# Designing a nanobody against a secreted protein from Actinomycetes

The target is a secreted protein from Actinomycetes, and the sequence shown may be only one of its domains. The binder is a nanobody. Residues are numbered sequentially along each chain.

Target sequence: MSRPLLLLDVDGVLNPHGTTQPPVGYTEHHLFPEDEEPVRINPTHGAWITEASTVLDIAWATSWNDEANQLLAPLLHITPLPVITMPAPPFDPSDKIPLIAAYAQQRPAAWIDDLHTPEARSWAATRTNPTLLITADPTIGLTRDAIDHVIAWAKALDTPLTNP

Starting nanobody: QVQLQESGGGLVQAGDSLRLSCAASGRPIYDYRVGWFRQAPGKEREFVAASRLSAYYGDSVKGRFTISRNNAKNTVYLQMNSLKPEDTAVYYCVADGYYRPRSPYDESDYAYWGQGTQVTVSS

Modelled complex:
Amino acid sequence: MSRPLLLLDVDGVLNPHGTTQPPVGYTEHHLFPEDEEPVRINPTHGAWITEASTVLDIAWATSWNDEANQLLAPLLHITPLPVITMPAPPFDPSDKIPLIAAYAQQRPAAWIDDLHTPEARSWAATRTNPTLLITADPTIGLTRDAIDHVIAWAKALDTPLTNP
Amino acid sequence: QVQLQESGGGLVQAGDSLRLSCAASGRPIYDYRVGWFRQAPGKEREFVAASRLSAYYGDSVKGRFTISRNNAKNTVYLQMNSLKPEDTAVYYCVADGYYRPRSPYDESDYAYWGQGTQVTVSS
């Protein structure tokens, strides 16, 4: 059996919004010239992602697509992660589900996002393999508690030695 | 998914103000870019305003129109001041769940559309 997956969103998770000031530990970056809103990044999340990568395979599950590696990964001081390519606009958050399902297949998977639609919950509930949804508060973003939960969840899986 | 229902249209005189409302249902609009397009008789649809964290306005309405939202009520508003006969149109509420749109101005990027509300400005 392959290692468990961590499927990671950006906006509302690594990039909190909805407040006038960035939360403590975040710096603001103007990565998109046509968008006057800055992206808020906390480099400490890079260390958390690296720690989680010791027990999970991590992939981007974000509408940023390749830009997550081009723009965000350097600011987090992480190497590029696999990208689950999301559809072009028009886009609904439930449009992630078929693409995430095709990528995850039979692997245990954790998915951190600020919005899990009813379709996402139904998908997770009907999977035969362990599936964990963690819904972040988009004004706070990714917390140490959330990453600890995912790591503990992955370690608690009885991963058989039959998976070379 | 998201259903959008506009209200507040009507007949007003030039110089008047009018406030349109867009009530969303099905999903919280916090993560959606919500906005307004309008279509005057015989013209193409025109971008009016859009909001998520910041607000964007079409050139013809800057300084006169203000978009706002109340996420707790799942509602977006368009305050229209100093109305002109040229503002006569059907106004459509629109929504898109894509956080990093290439442009707020392109109607093809918006997945959800209301049925529209008529605004008529007489001289």

Every structure and every ranking here comes from a prediction model's own scoring of the interface, not from an experiment.

## The CDR1 tip and the CDR3 tyrosines

The first mutant carries two edits, D31N in CDR1 and D96S in CDR3. In the starting design, Asp31 sits near the target's Asp114, one negative charge close to another, while Asp96 only grazes the target's Phe91. The mutant ranks better, so both edits are carried forward. Asn31 now hydrogen-bonds to the target's His17, and Ser96 makes just slight contact with Pro90. The binder also shifts, bringing Tyr98 into a hydrogen bond with Asp114. Removing a negative charge from an acidic neighbourhood probably helps, though the two edits were not separated.

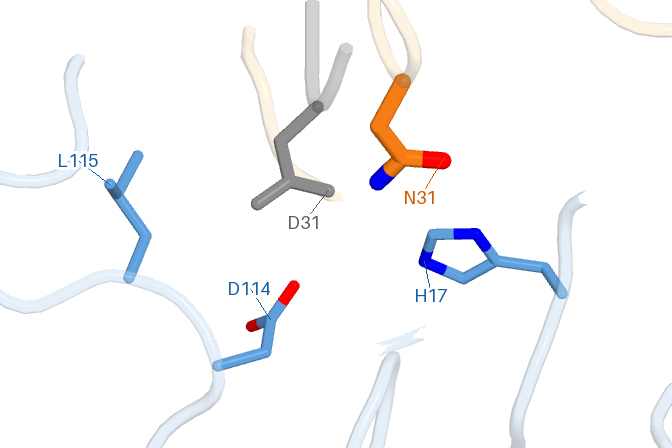
D31N beside the target's His17, Asp114 and Leu115, with the old side chain in gray, the new one in orange and the target's residues in blue. Throughout, dashed lines are the polar contacts of just the one model drawn; the text follows the consensus of the predictions, so the two can differ.

Next come Y98V and Y99F together. In the best design so far, Tyr98 lies against the target's Pro93, Asp114 and Leu115 and hydrogen-bonds to Asp114, while Tyr99 touches Ser63, Phe91, Pro93 and Lys96. This mutant ranks worse and is set aside. The model finds no placement it trusts, so there are no new contacts to read. Valine has neither the ring nor the hydroxyl of tyrosine, a plausible handicap, but the pair cannot be split.

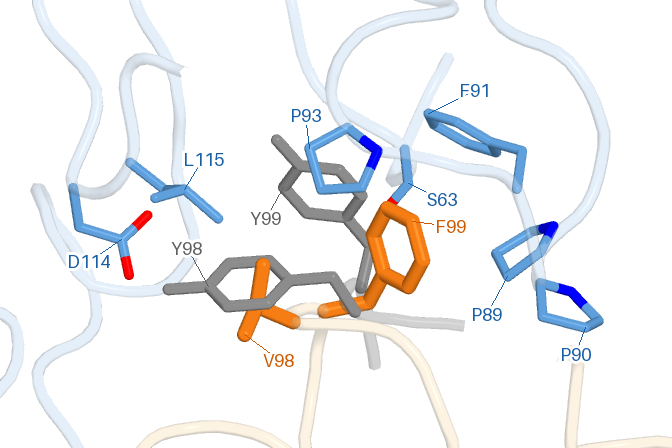
Y98V and Y99F near the target's Ser63, Pro89, Pro90, Phe91, Pro93, Asp114 and Leu115.

Y98K tests the first of those positions alone, replacing the same tyrosine and its contacts with a lysine. It ranks far worse, and Tyr98 stays. Again the predicted placement is too uncertain to interpret. Lysine could in principle pair with nearby acids, but it gives up the aromatic surface facing Pro93 and Leu115, which may be what matters.

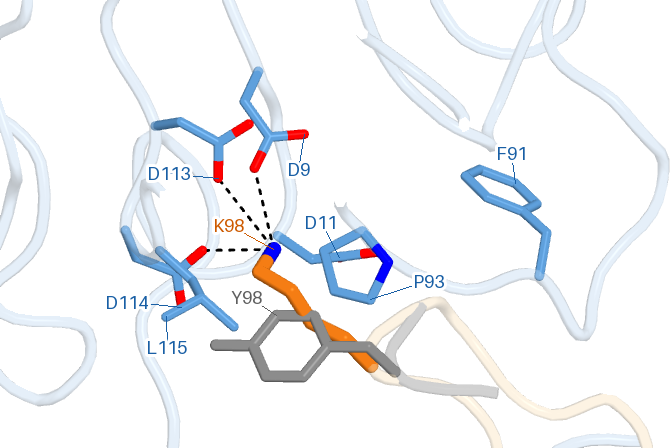
Y98K near the target's Asp9, Asp11, Phe91, Pro93, Asp113, Asp114 and Leu115.

## Arg27 and its acidic neighbours

R27K keeps the positive charge at the start of CDR1. Arg27 forms salt bridges with the target's Asp92 and Glu119 and rests against Thr117. The mutant ranks far worse, and arginine is kept. No reliable placement emerges for the lysine. Arginine's charged group is broader, which may suit it better to serving two acids at once.

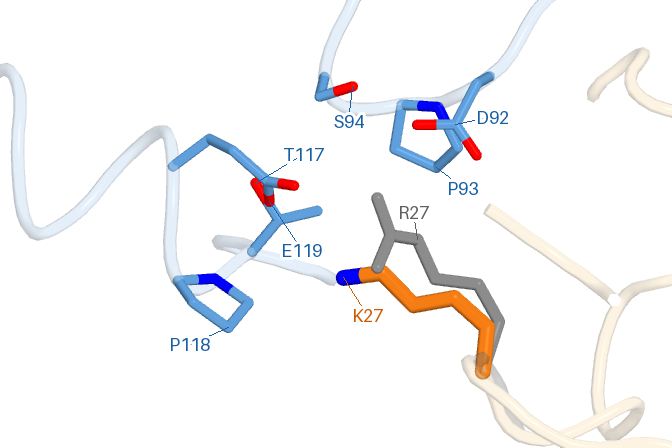
R27K laid onto the earlier design's pose, near the target's Asp92, Pro93, Ser94, Thr117, Pro118 and Glu119.

The next mutant pairs N31Y with R100G. Asn31 contacts and hydrogen-bonds to His17, while Arg100, in CDR3, lies against the target's Phe32 and Trp64. The outcome is essentially level with the best design so far, which therefore stands. Tyr31 moves onto Leu115, Thr117 and Pro118, and Gly100 is left with only faint contacts. The binder shifts as well: Tyr32 gains contacts with Asp92 and Pro93, while Arg27 loses its contact with Thr117. Gains and losses may offset each other, so neither edit can be called neutral by itself.

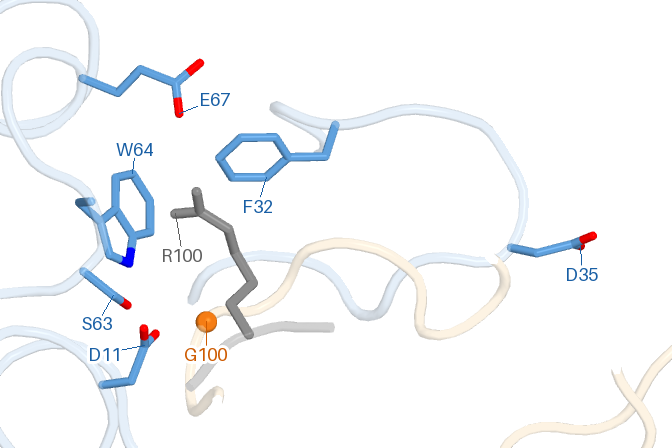
R100G near the target's Asp11, Phe32, Asp35, Ser63, Trp64 and Glu67.

Three edits follow at once: R27E, R52Y and G97L. Arg27 holds its two acids, Arg52 in CDR2 forms a salt bridge with the target's Glu37, and Gly97 in CDR3 only brushes Pro90 and Phe91. The mutant ranks worse, and none of the three is kept. The model offers no dependable pose. Glutamate at position 27 would face acids with a like charge, a likely problem, but the share of each edit is unknown.

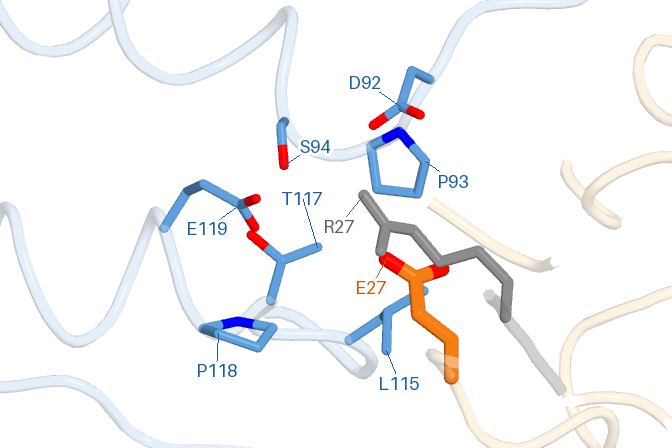
R27E near the target's Asp92, Pro93, Ser94, Leu115, Thr117, Pro118 and Glu119.

## The tip of CDR2

L53S, S54Y and S103N come as a trio. Leu53 lies against Glu37, Ser54 just reaches Glu36, and Ser103, in CDR3, has no steady contact with the target. This mutant ranks better, and all three edits are carried forward. Ser53 hydrogen-bonds to the backbone of Gly18. Tyr54 spreads over Thr20, Glu28, Glu37 and Pro38 and hydrogen-bonds to Glu28 and Arg40. Asn103 still touches nothing steadily. Asn31 leaves His17 for Asp114 and Leu115 as the binder shifts. The larger, polar-tipped Tyr54 is a likely contributor, though the trio was not taken apart.

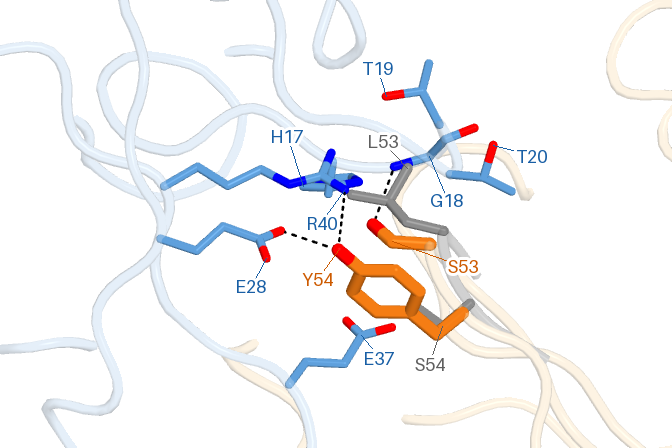
L53S and S54Y, with the old binder laid onto the new pose, near the target's His17, Gly18, Thr19, Thr20, Glu28, Glu37 and Arg40.

## CDR3 beside Glu36

Y105R changes a CDR3 tyrosine that rests against the target's Glu36. The mutant ranks better and becomes the new best design. Arg105 forms a salt bridge with Glu36, a sensible match of opposite charges. Nearby, Arg33 gains a salt bridge with Asp35 while Arg102 loses its own, so the gain may not come from position 105 alone.

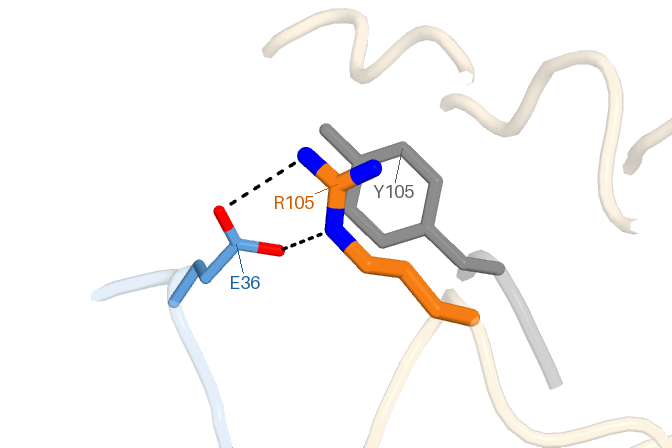
Y105R facing the target's Glu36.

## Arg52 and the His17 side

R52G and Y99E are tried together. Arg52 now contacts and hydrogen-bonds to His17, and Tyr99 lies over Pro89, Pro90 and Phe91. The mutant ranks worse, and both edits are dropped. Gly52 only skims Gly18 and Glu37, while Glu99 keeps the two prolines but loses Phe91. The missing arginine side chain may explain part of the drop, though this pair does not show how much.

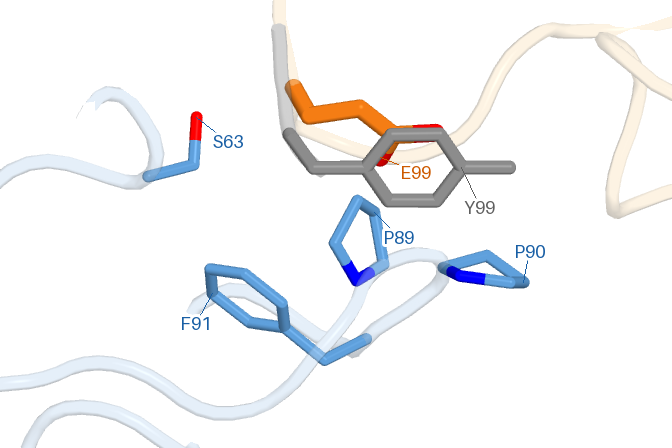
Y99E near the target's Ser63, Pro89, Pro90 and Phe91.

R52G alone removes the same arginine and its hold on His17. It ranks far worse, so Arg52 remains. Glycine makes only marginal contact with Gly18, Thr19 and Glu37, and Tyr54 loses its hydrogen bond to Arg40. Having no side chain to reach His17 is the likely cost. Why the pair with Y99E fares less badly is not explained by the contacts.

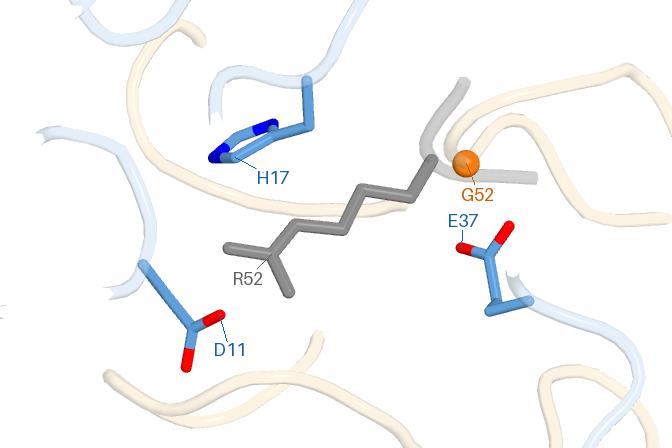
R52G near the target's Asp11, His17 and Glu37.

## The CDR2 surface around Glu37

S53Y and Y54L change neighbouring residues. Ser53 hydrogen-bonds to Glu37 and to the backbone of Gly18; Tyr54 covers Thr20, Glu28, Glu37 and Pro38, with hydrogen bonds to Glu28 and Arg40. The mutant ranks far worse, and both original residues stay. Tyr53 finds ample contact, including Arg40, but Leu54 retreats to Glu36 and Glu37. Leucine's side chain cannot hydrogen-bond, which may hurt here, though the edits remain tangled.

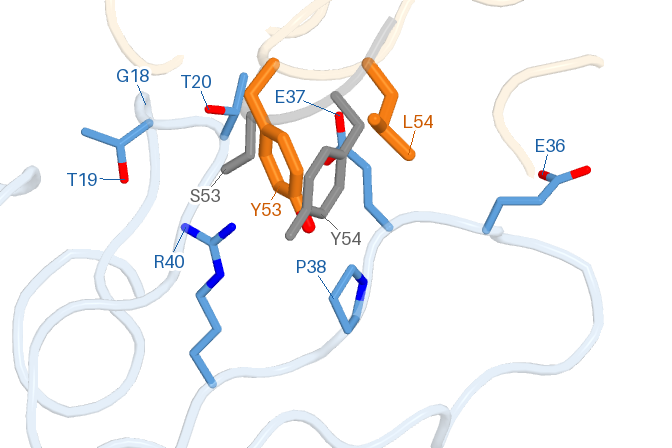
S53Y and Y54L near the target's Gly18, Thr19, Thr20, Glu36, Glu37, Pro38 and Arg40.

N31F and Y54S join CDR1 to CDR2. Asn31 hydrogen-bonds to Asp114 and touches Leu115, and Tyr54 has the broad contacts just described. This one also ranks far worse and is not adopted. Phe31 still lies against Asp114 and Leu115 but makes no hydrogen bond, and Ser54 has no steady contact at all. Serine is probably too small to replace the tyrosine, but the blame cannot be divided. Arg27 loses its salt bridge with Glu119 too.

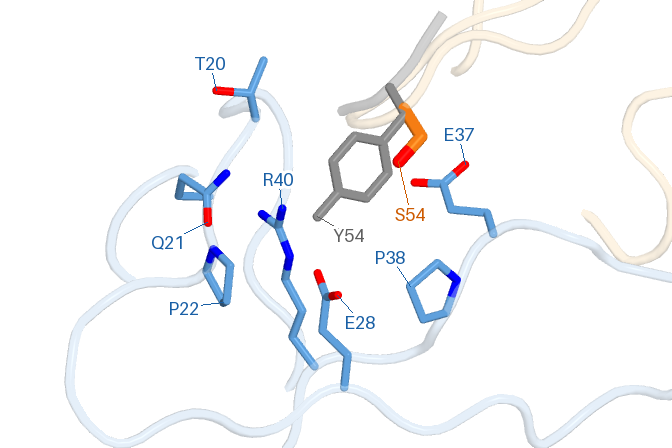
Y54S near the target's Thr20, Gln21, Pro22, Glu28, Glu37, Pro38 and Arg40.

Y56W swaps one large aromatic for another. Tyr56 lies against Glu36 and Glu37 and hydrogen-bonds to Glu37, both side chain and backbone. The mutant ranks far worse, so tyrosine is retained. Trp56 still covers both glutamates but makes neither hydrogen bond. The loss of tyrosine's hydroxyl is a reasonable explanation.

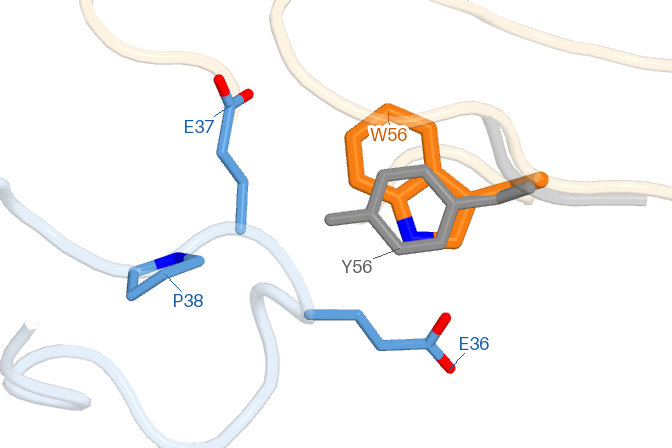
Y56W near the target's Glu36, Glu37 and Pro38.

## Back along CDR3 and CDR1

P101R puts a long, charged side chain where Pro101 merely brushes Asp35. The mutant ranks worse, and proline stays. Yet Arg101 reaches Phe32 and forms a salt bridge with Glu67, while Arg33 loses its salt bridge with Glu37. Perhaps that exchange is unfavourable, but the visible contacts do not fully account for the result.

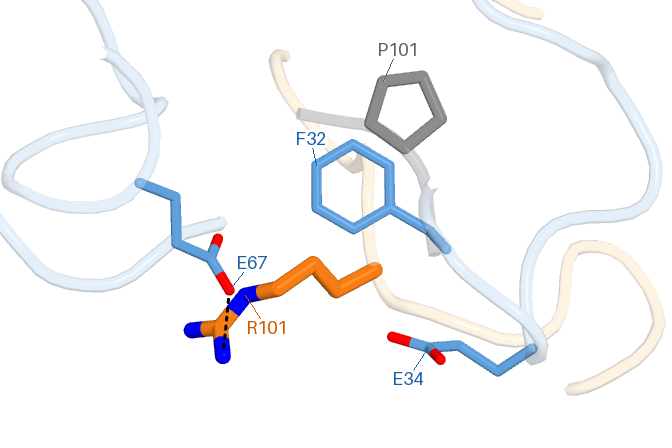
P101R, with the old binder laid onto the new pose, near the target's Phe32, Glu34 and Glu67.

R27Q removes the charge but keeps a polar side chain at the position that bridges Asp92 and Glu119. It ranks worse and is not carried forward. Gln27 has only slight contact with Leu115 and Thr117. A neutral side chain cannot form those salt bridges, the probable reason for the decline.

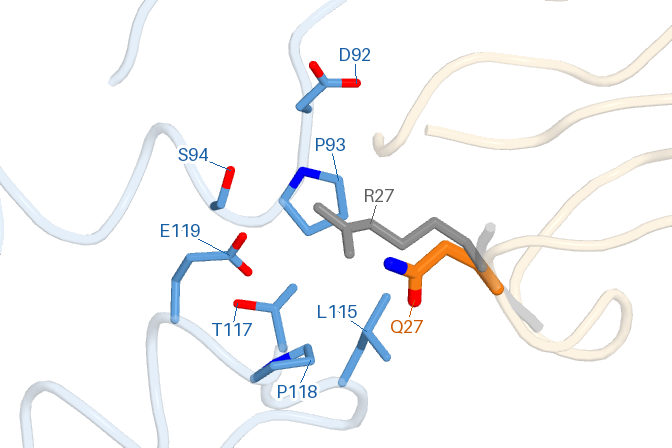
R27Q near the target's Asp92, Pro93, Ser94, Leu115, Thr117, Pro118 and Glu119.

S53K replaces the small serine that hydrogen-bonds to Glu37 and Gly18. It ranks far worse, leaving Ser53 in place. The model has no trustworthy position for the lysine. Its much longer side chain may not fit here, even with acids nearby.

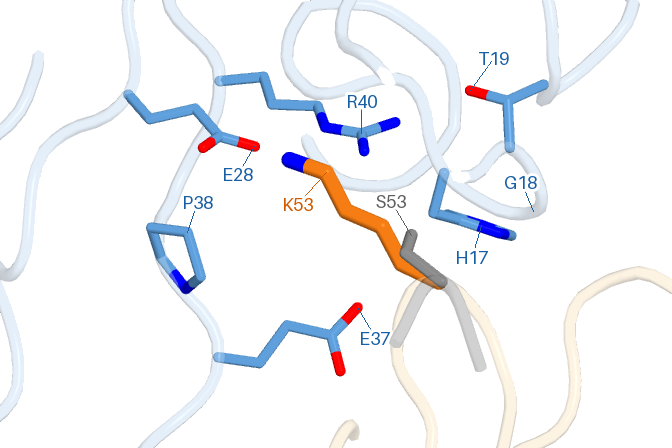
S53K laid onto the earlier design's pose, near the target's His17, Gly18, Thr19, Glu28, Glu37, Pro38 and Arg40.

R27K returns, now with R105T. Arg27 bridges Asp92 and Glu119, and Arg105 bridges Glu36. The mutant ranks far worse, and both arginines are kept. Lys27 only grazes Asp92 and Thr117, and Thr105 has no steady contact. The lost salt bridges are a likely cause, but the effect of R105T alone stays unknown.

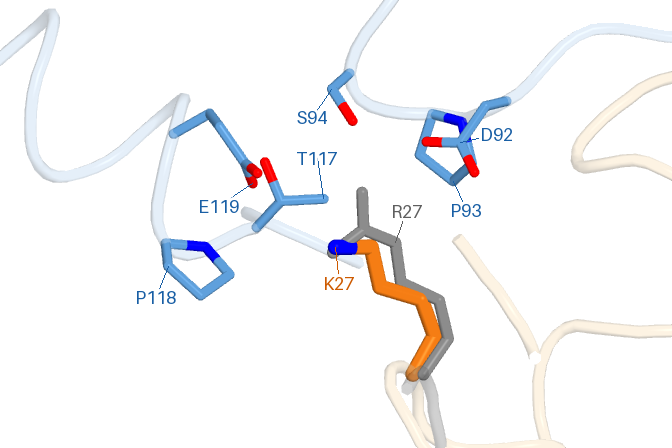
R27K near the target's Asp92, Pro93, Ser94, Thr117, Pro118 and Glu119.

Y56N trades the tyrosine over Glu36 and Glu37 for a small polar residue. It ranks far worse, and Tyr56 remains. Asn56 hydrogen-bonds to Asp35 and to the backbone of Glu36, but no longer touches Glu37. Polarity alone seems insufficient without the ring's larger surface. Arg27 also loses its contacts with Glu119 and Thr117.

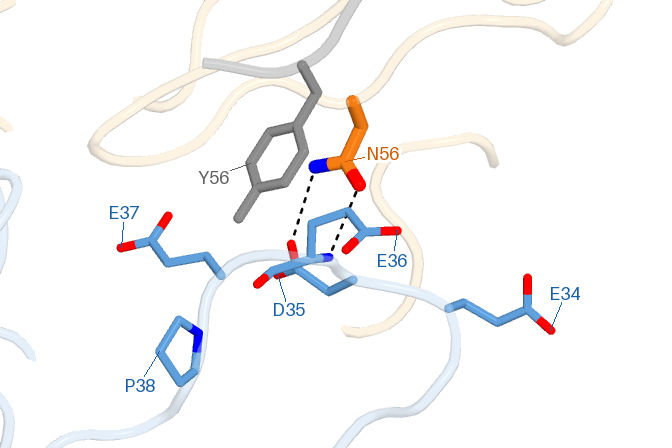
Y56N near the target's Glu34, Asp35, Glu36, Glu37 and Pro38.

## The overall best design

The best design overall is the one completed by Y105R. It carries D31N, L53S, S54Y, D96S, S103N and Y105R, and ranks far better than the start, with a confidently predicted interface.

Final nanobody: QVQLQESGGGLVQAGDSLRLSCAASGRPIYNYRVGWFRQAPGKEREFVAASRSYAYYGDSVKGRFTISRNNAKNTVYLQMNSLKPEDTAVYYCVASGYYRPRNPRDESDYAYWGQGTQVTVSS

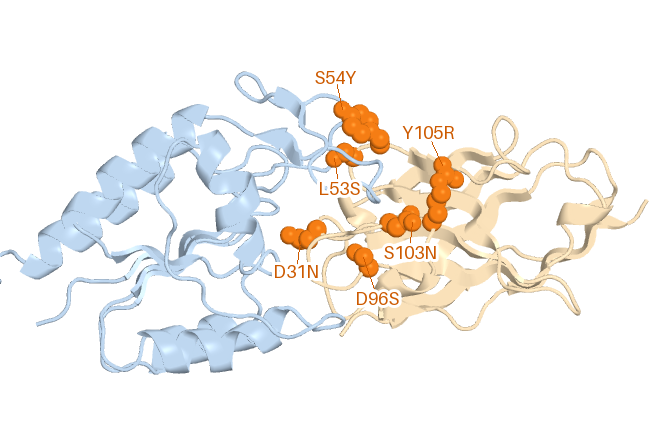
The whole final complex, with the target in pale blue, the binder in pale orange and the side chains that differ from the start as orange spheres.

## What this target wants from a binder

The predictions favor a binder that answers the target's many acids with well-placed arginines and polar-tipped aromatics. Arg27 is the clearest case: lysine and glutamine both fall short beside Asp92 and Glu119, so neither charge nor polarity alone is enough. Why lysine drops further than glutamine is unclear. Arg52 matters for His17, and glycine there is costly. Arg105 suits Glu36.

In CDR2, position 56 calls for tyrosine, with both its ring and its hydroxyl, since tryptophan and asparagine each fail to replace it. Tyr54 looks valuable for its reach to Glu28 and Arg40, though it was only ever changed alongside other residues. Position 53 favors a small serine over lysine, and probably over tyrosine.

In CDR3, keep Tyr98 against Pro93 and Leu115; lysine is a poor substitute. Evidence on Tyr99 and Arg100 is less certain, because their edits were always paired. Pro101 is better left alone, even though arginine there finds a new partner. At position 31, asparagine appears to suit Asp114 better than aspartate, but that too rests on combined edits.

Avoid adding negative charge near the acids, trimming the large CDR2 tyrosines, or assuming that a new salt bridge or a wider contact will improve predicted binding.